User: The target is ribosome hibernation promoting factor: MQLNITGNNVEITEALREFVTAKFAKLEQYFDRINQVYVVLKVEKVTHTSDATLHVNGGEIHASAEGQDMYAAIDGLIDKLARQLTKHKDKLKQH

The starting minibinder is: PRYRYKFRVTYRRPGGEEEPYDFSPEIMTERQARRKLREIERFFRRHARRLRGEDDGELRFEYERVDDQ

Co-folded model of the target and the binder:
């Protein structure tokens, strides 16, 4: 899995990078074949937004989430991605 | 040889502000840096509307070697 993290109006500190990396590593433990991930983190005033695009076997998965801090936004993002990855996996099994 | 490279994407609206997207520096060969820049360019051009809302501005893609500390 190649993980690319970039920020708009947010400094990508080592702590933040490690947090994101650990969350996606855990996600990959349950959903293999995640080839490449782009994470775009953004802060506008008090809104923290996390956006991810995952290149997976058989397609591309996208989610975004907002939170009152960046860690909350990232946690919400991971939850949405897990649900979408489950749906993607189930769709592949039907064929 | 491997060096530390920093990647940057800049979006500029017509008549307007530049919005930078900065990546943390990474150690790689220059061949790897050129390949990664092309991958970043493909990603941002494909997803610009979602990431920006409007996509009538210009995207600029660059990398630079940064000094070790």
């Amino acid at each position: 899995m190649q993980l690319n993290i970039t920020g708009n109006n947010v400094e990508i500190t080592e702590a933040l990078r490690e947090f994101v990396t650990a969350k996606f590593a855990k996600l990959e433990q349950y959903f293999d074949r995640i080839n490449q991930v782009y994470v775009v983190l953004k802060v506008e005033k008090v809104t923290h937004t996390s956006d991810a695009t995952l290149h997976v076997n058989g397609g591309e998965i996208h989610a975004s989430a907002e939170g009152q801090d960046m860690y909350a936004a990232i946690d919400g993002l991971i939850d949405k991605l897990a649900r979408q990855l489950t749906k993607h996996k189930d769709k592949l099994k039907q064929h | 040889p491997r060096y530390r490279y920093k990647f940057r994407v800049t979006y500029r609206r017509p008549g307007g502000e530049e919005e930078p997207y900065d990546f943390s520096p990474e150690i790689m060969t220059e061949r790897q840096a050129r390949r990664k820049l092309r991958e970043i360019e493909r990603f941002f051009r494909r997803h610009a509307r979602r990431l920006r809302g409007e996509d009538d501005g210009e995207l600029r893609f660059e990398y630079e070697r940064v000094d070790d500390q």

Where does it sit?

Expert: It lies against the target's β-sheet. The binder's second strand runs beside target T6, G7 and N8, and its helix crosses target Y38, V40 and T53, reaching toward D51, E60 and H62. All structures and binding effects here are computed from modelled interfaces, not measured.

User: Would P to S at position 1, Y to P at 21 and H to N at 47 together mature the binder's affinity?

Expert: No, predicted affinity erodes sharply. Binder Y21 originally rests against target N8 and V40, while binder H47 is peripheral and P1 makes no lasting contact. The mutant cannot be placed reliably. Proline removes the aromatic ring and may distort the strand, though any of the mutations could contribute.

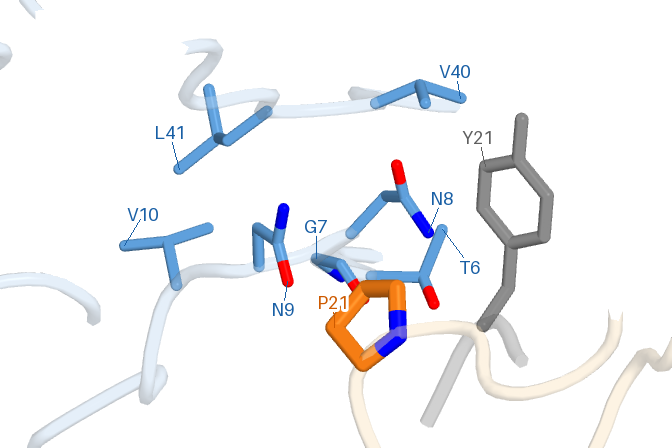
Y to P at position 21, overlaid on the starting pose, with the old side chain gray, the new orange, and target residues including N8 and V40 blue. In every panel, a dashed line is a polar contact in that particular model; only those that persist from model to model count as bonds in the text.

User: How does F to R at position 43 change affinity?

Expert: It probably lowers it greatly. Binder F43 sits on the helix against target Y38 and T53, and with arginine no convincing complex emerges. Burying a charge on that patch is likely costly.

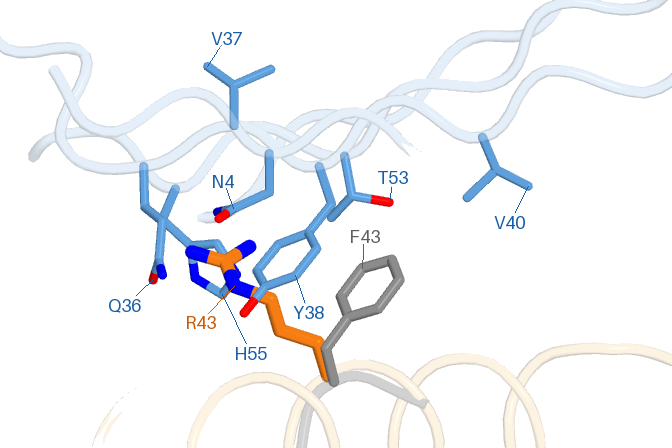
F to R at position 43, overlaid on the starting pose near target Y38, V40 and T53.

User: Would you expect E to I at position 39 to destabilise the complex?

Expert: No, stability likely stays the same. Binder E39, on the helix, grazes target Q2, Q36 and Y38. Isoleucine settles against Y38, and binder Y21 and F43 gain some packing, but these contacts bring no clear benefit. The start remains the parent sequence.

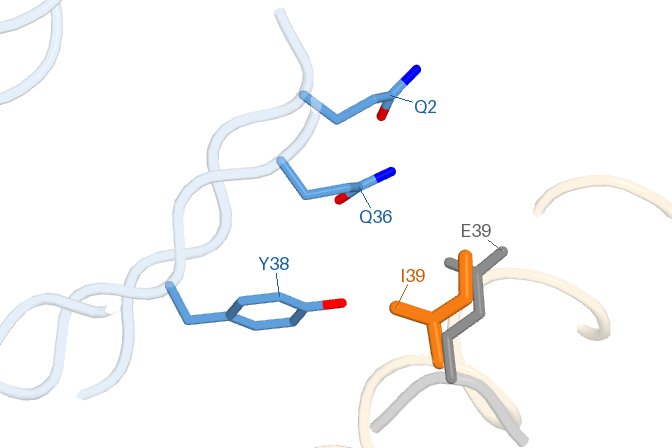
E to I at position 39, with target Q2, Q36 and Y38.

User: Is K to L at position 36 an affinity-maturing change?

Expert: No, it severely erodes predicted affinity. Binder K36 hydrogen-bonds from the helix to target N4, and the leucine mutant has no dependable placement. Leucine may suit this polar spot poorly, although the lost bond need not be the cause.

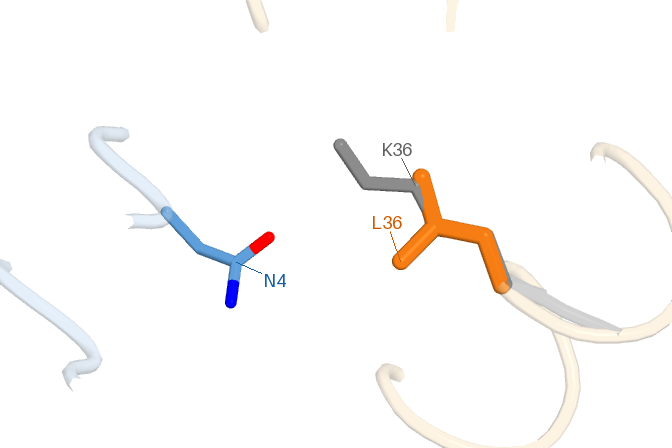
K to L at position 36, overlaid on the starting pose beside target N4.

User: What does D to H at position 22 do to affinity?

Expert: It probably leaves it unchanged. Either residue hydrogen-bonds to target T6 and G7 through its backbone, which may explain the tolerance. Binder E19 adds a backbone bond to target N8, but the mutation is not kept.

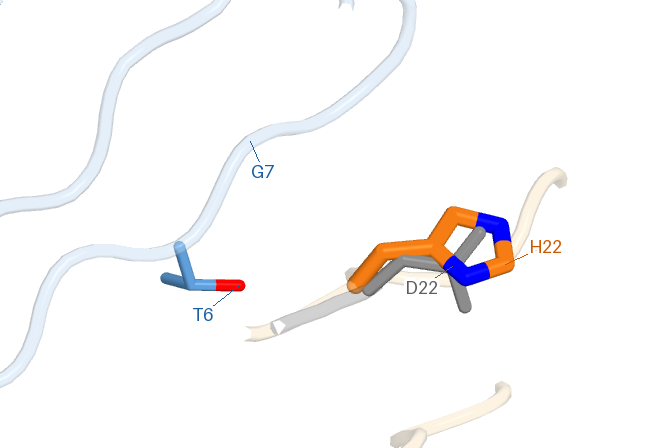
D to H at position 22, with target T6 and G7.

User: Would Y to V at position 21, K to L at 36 and I to M at 40 destabilise the complex?

Expert: Yes, likely severely, and no reliable arrangement is found. The mutant gives up the ring against target N8 and V40 and the lysine bonded to target N4, and alters a light contact with target Y38. The leucine is damaging alone, so it could suffice.

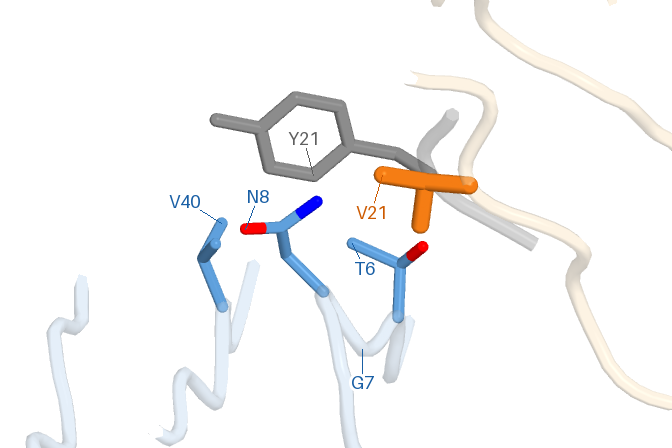
Y to V at position 21, overlaid on the starting pose near target T6, G7, N8 and V40.

User: Would E to Y at position 19 count as affinity-maturing?

Expert: No, predicted affinity stays flat. Both residues only brush target N8 from the binder's second strand, so the ring appears to find nothing useful to cover.

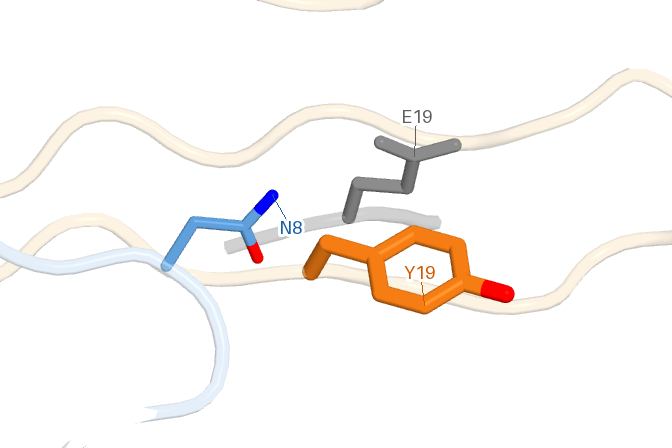
E to Y at position 19, with target N8.

User: How does I to V at position 40 affect affinity?

Expert: It probably makes no difference. Both side chains sit on the binder's helix at the fringe of target Y38, so trimming a carbon seems to cost little. The parent sequence is still the start.

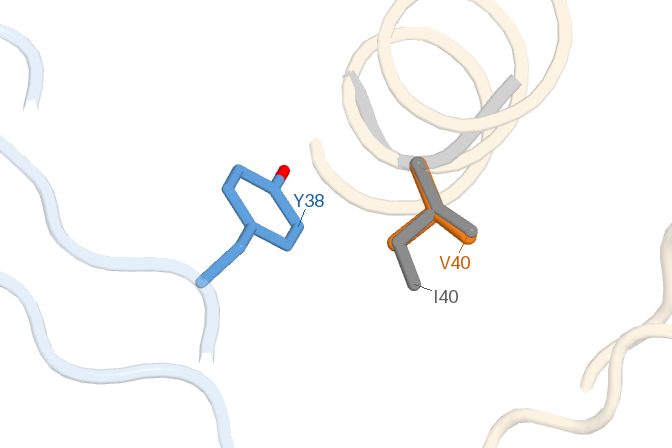
I to V at position 40, with target Y38.

User: Would F to T at position 23, E to N at 39 and R to K at 46 destabilise the complex?

Expert: No, it is likely stabilised, and this mutant becomes the parent sequence. Binder K46 forms a salt bridge with target E60, which arginine hardly reaches. Binder T23 loosens the loop's packing on target I5 and T6, while N39 stays peripheral on the helix.

Elsewhere, binder S24, F43 and F44 gain packing on target I12, V40 and T6 respectively, while hydrogen bonds from binder D22 to target T6 and binder K36 to target N4 disappear. The interface seems to resettle, and no single mutation can take the credit.

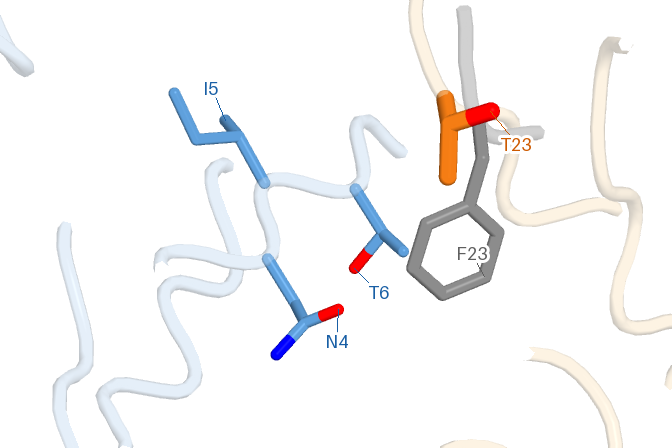
F to T at position 23, with target N4, I5 and T6.

User: Do P to Y at position 20, Y to D at 21 and I to S at 40 mature affinity?

Expert: No, predicted affinity falls steeply, with no trustworthy binding mode. In the parent sequence, binder P20 bonds to target N8 through its backbone, Y21 covers target N8 and V40, and I40 grazes target N4. Replacing the Y21 ring with a charge is a plausible cause, though not an isolated one.

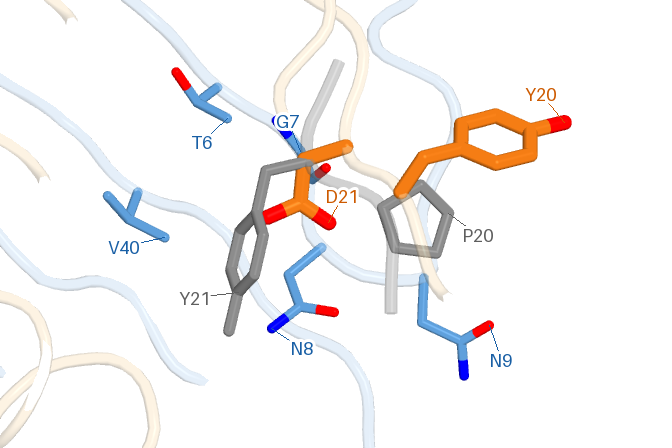
Y to D at position 21 and P to Y at 20, near target T6, N8 and V40.

User: How do K to R at position 36, R to S at 50 and L to T at 51 change affinity?

Expert: They probably lower it greatly, leaving the binder's placement uncertain. Binder K36 is now marginal, but R50 lies against target H62 and hydrogen-bonds to it, and binder L51 covers target V40 and D51. Serine and threonine may be too short and polar to replace them.

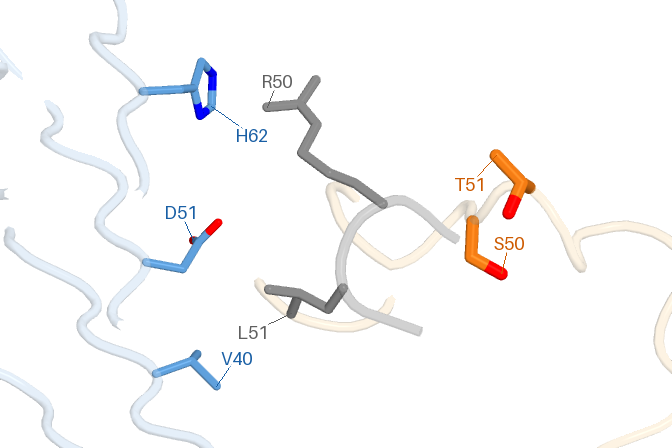
R to S at position 50 and L to T at 51, overlaid on the parent pose near target V40, D51 and H62.

User: Would you expect F to I at position 43 to destabilise the complex?

Expert: Yes, likely by a wide margin. Binder F43 now spans target Y38, V40 and T53, and the isoleucine mutant does not dock convincingly. Hydrophobicity alone seems insufficient, perhaps because a branched side chain cannot cover what a flat ring does.

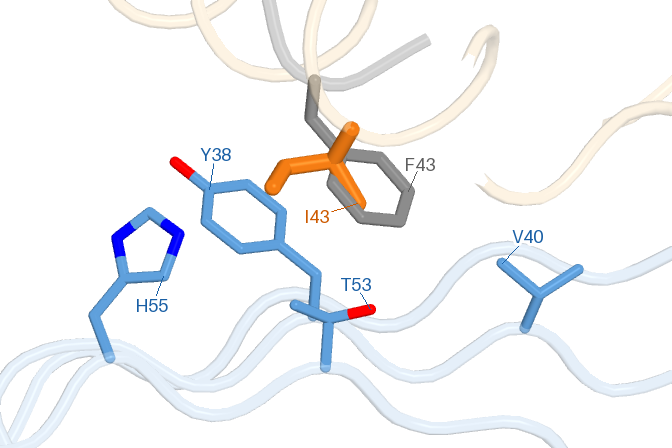
F to I at position 43, with target Y38, V40, T53 and H55.

User: Is D to E at position 22 affinity-maturing?

Expert: No, expected affinity stays flat. The backbone pairing with target G7 survives, again suggesting that this side chain matters little.

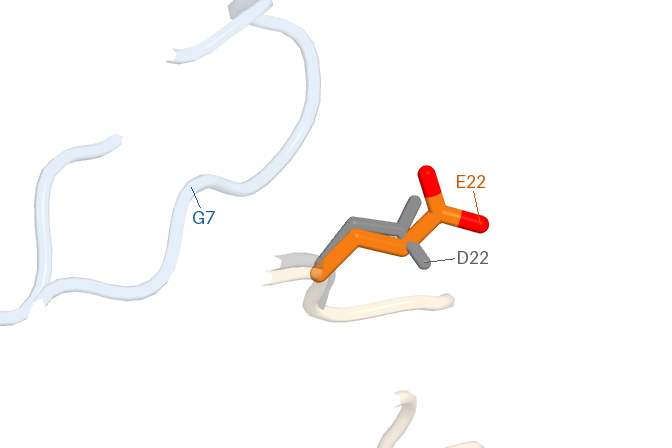
D to E at position 22, with target G7.

User: What happens to affinity with F to D at position 43?

Expert: It probably drops sharply, and no credible complex is modelled. Aspartate is small and charged, seemingly a poor substitute for a ring over target Y38, V40 and T53.

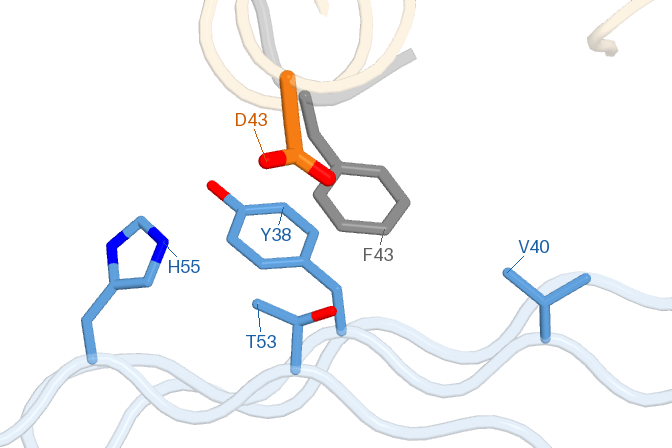
F to D at position 43, overlaid on the parent pose near target Y38, V40 and T53.

User: Would P to N at position 20 destabilise the complex?

Expert: No, it is likely stabilised, and N20 joins the parent sequence. The backbone bond to target N8 persists and binder L51 loses its packing on target D51, so the contacts do not explain the gain. Removing proline may let the strand adopt a more comfortable shape.

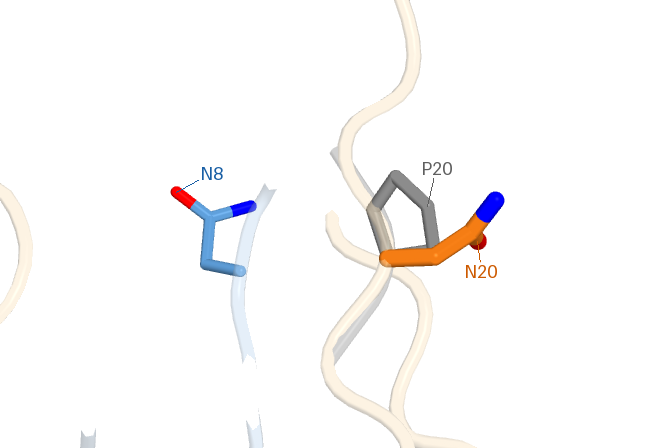
P to N at position 20, with target N8.

User: Would S to N at position 24 with F to Y at both 43 and 44 be considered affinity-maturing?

Expert: No, predicted affinity erodes badly despite new contacts. Binder N24 keeps target I12 and adds R17. Binder Y43 hydrogen-bonds to target T53 but leaves V40, and binder Y44 trades packing on target T6 for a hydrogen bond. Burying hydroxyls may cost more than those bonds repay, though the mutations cannot be separated.

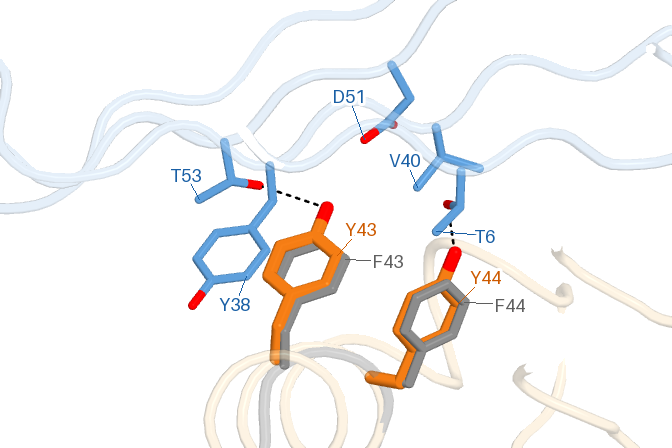
F to Y at positions 43 and 44, near target T6, Y38, V40 and T53.

User: How do D to E at position 22, T to F at 23 and F to H at 43 change affinity?

Expert: They probably lower it greatly. Binder E22 bonds to target T6 instead of G7, and binder F23 lies on target N4, I5 and T6. Binder H43 keeps target Y38 and T53 but loses V40. Binder Y21 and K36 gain contacts, while S24 and F44 lose their packing. The smaller, more polar histidine is a reasonable suspect, but it does not act alone here.

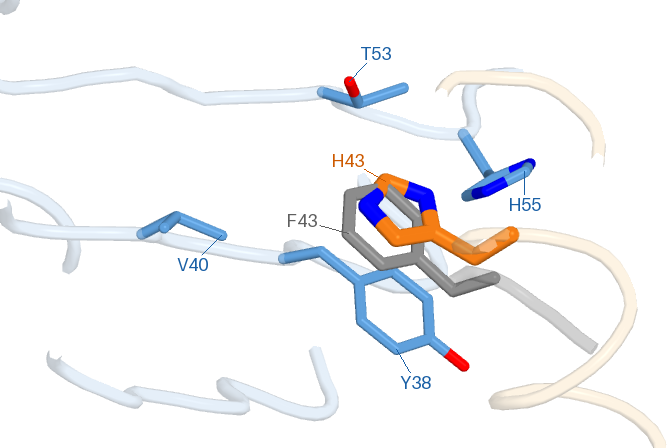
F to H at position 43, with target Y38, V40, T53 and H55.

User: Would K to R at position 46 destabilise the complex?

Expert: No, stability likely stays the same, and lysine is retained. Arginine gives up the salt bridge to target E60 at no clear cost, suggesting that this bridge alone does not explain the earlier gain.

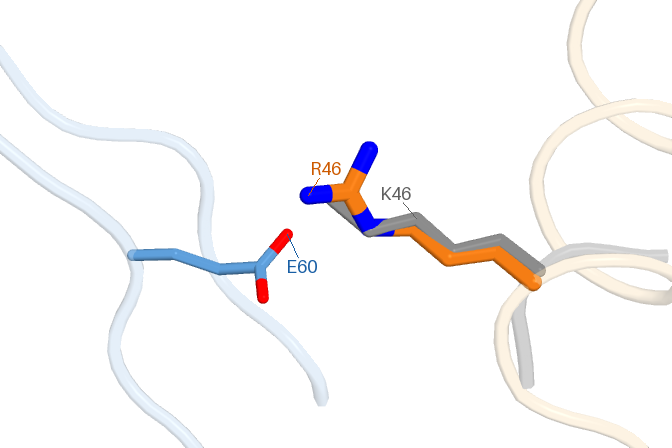
K to R at position 46, with target E60.

User: Would R to F at position 52 be an affinity-maturing change?

Expert: Yes, it is predicted to mature affinity, and it is kept. Neither residue makes lasting contact with the target from this helix position. However, binder E19 gains a salt bridge with target K42, even as binder R13 brings a like charge near that lysine. Removing a positive charge may help indirectly.

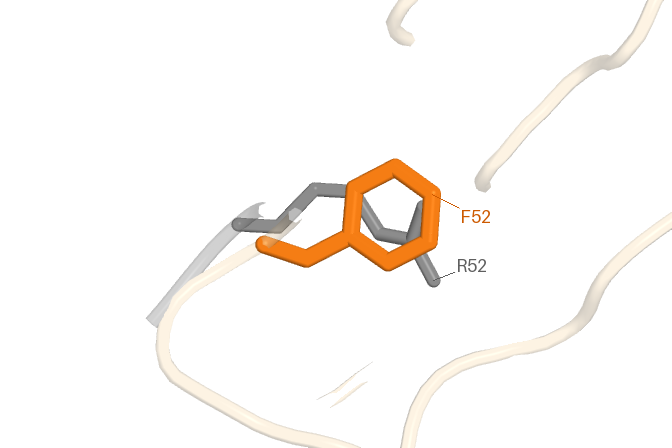
R to F at position 52, with no target residue close enough to draw.

User: Which design comes out best overall?

Expert: That last mutant, which is predicted to bind far better than the start and has a confidently modelled interface. It carries P to N at position 20, F to T at 23, E to N at 39, R to K at 46 and R to F at 52.

Its sequence is: PRYRYKFRVTYRRPGGEEENYDTSPEIMTERQARRKLRNIERFFRKHARRLFGEDDGELRFEYERVDDQ

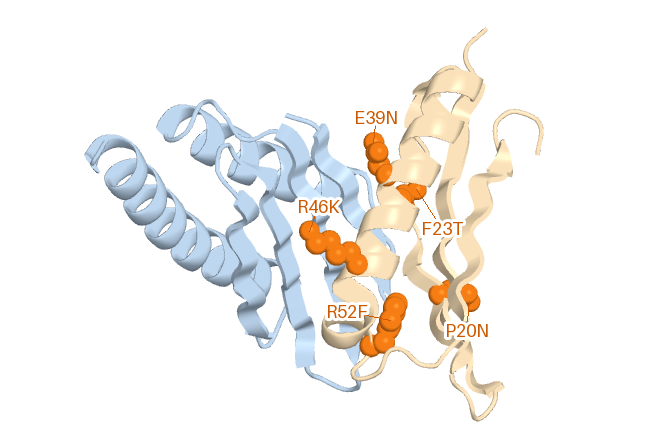
The whole final complex, with the target pale blue, the binder pale orange and side chains that differ from the start as orange spheres.

User: What does this target want from a binder?

Expert: The predictions favor phenylalanine at binder position 43, spread over target Y38, V40 and T53. Arginine, aspartate and isoleucine each fare much worse, as do combinations containing tyrosine or histidine there.

Around it, the favored design has aromatic Y21 on target N8 and V40, aromatic F44 on target T6 and hydrophobic L51 on target V40. Its long, positive R50 reaches target D51, T53 and H62. Support for these side chains is less direct, because they change only in combined mutants.

Binder positions 20 and 22 hold target N8 and G7 through the backbone, with asparagine preferred over proline at 20 and some freedom at 22. Binder positions 19, 39, 40 and 46 tolerate the single swaps tried, and phenylalanine is preferred over arginine at 52. The predictions argue against leucine at 36, and against trading the central nonpolar packing for charges or extra hydrogen bonds.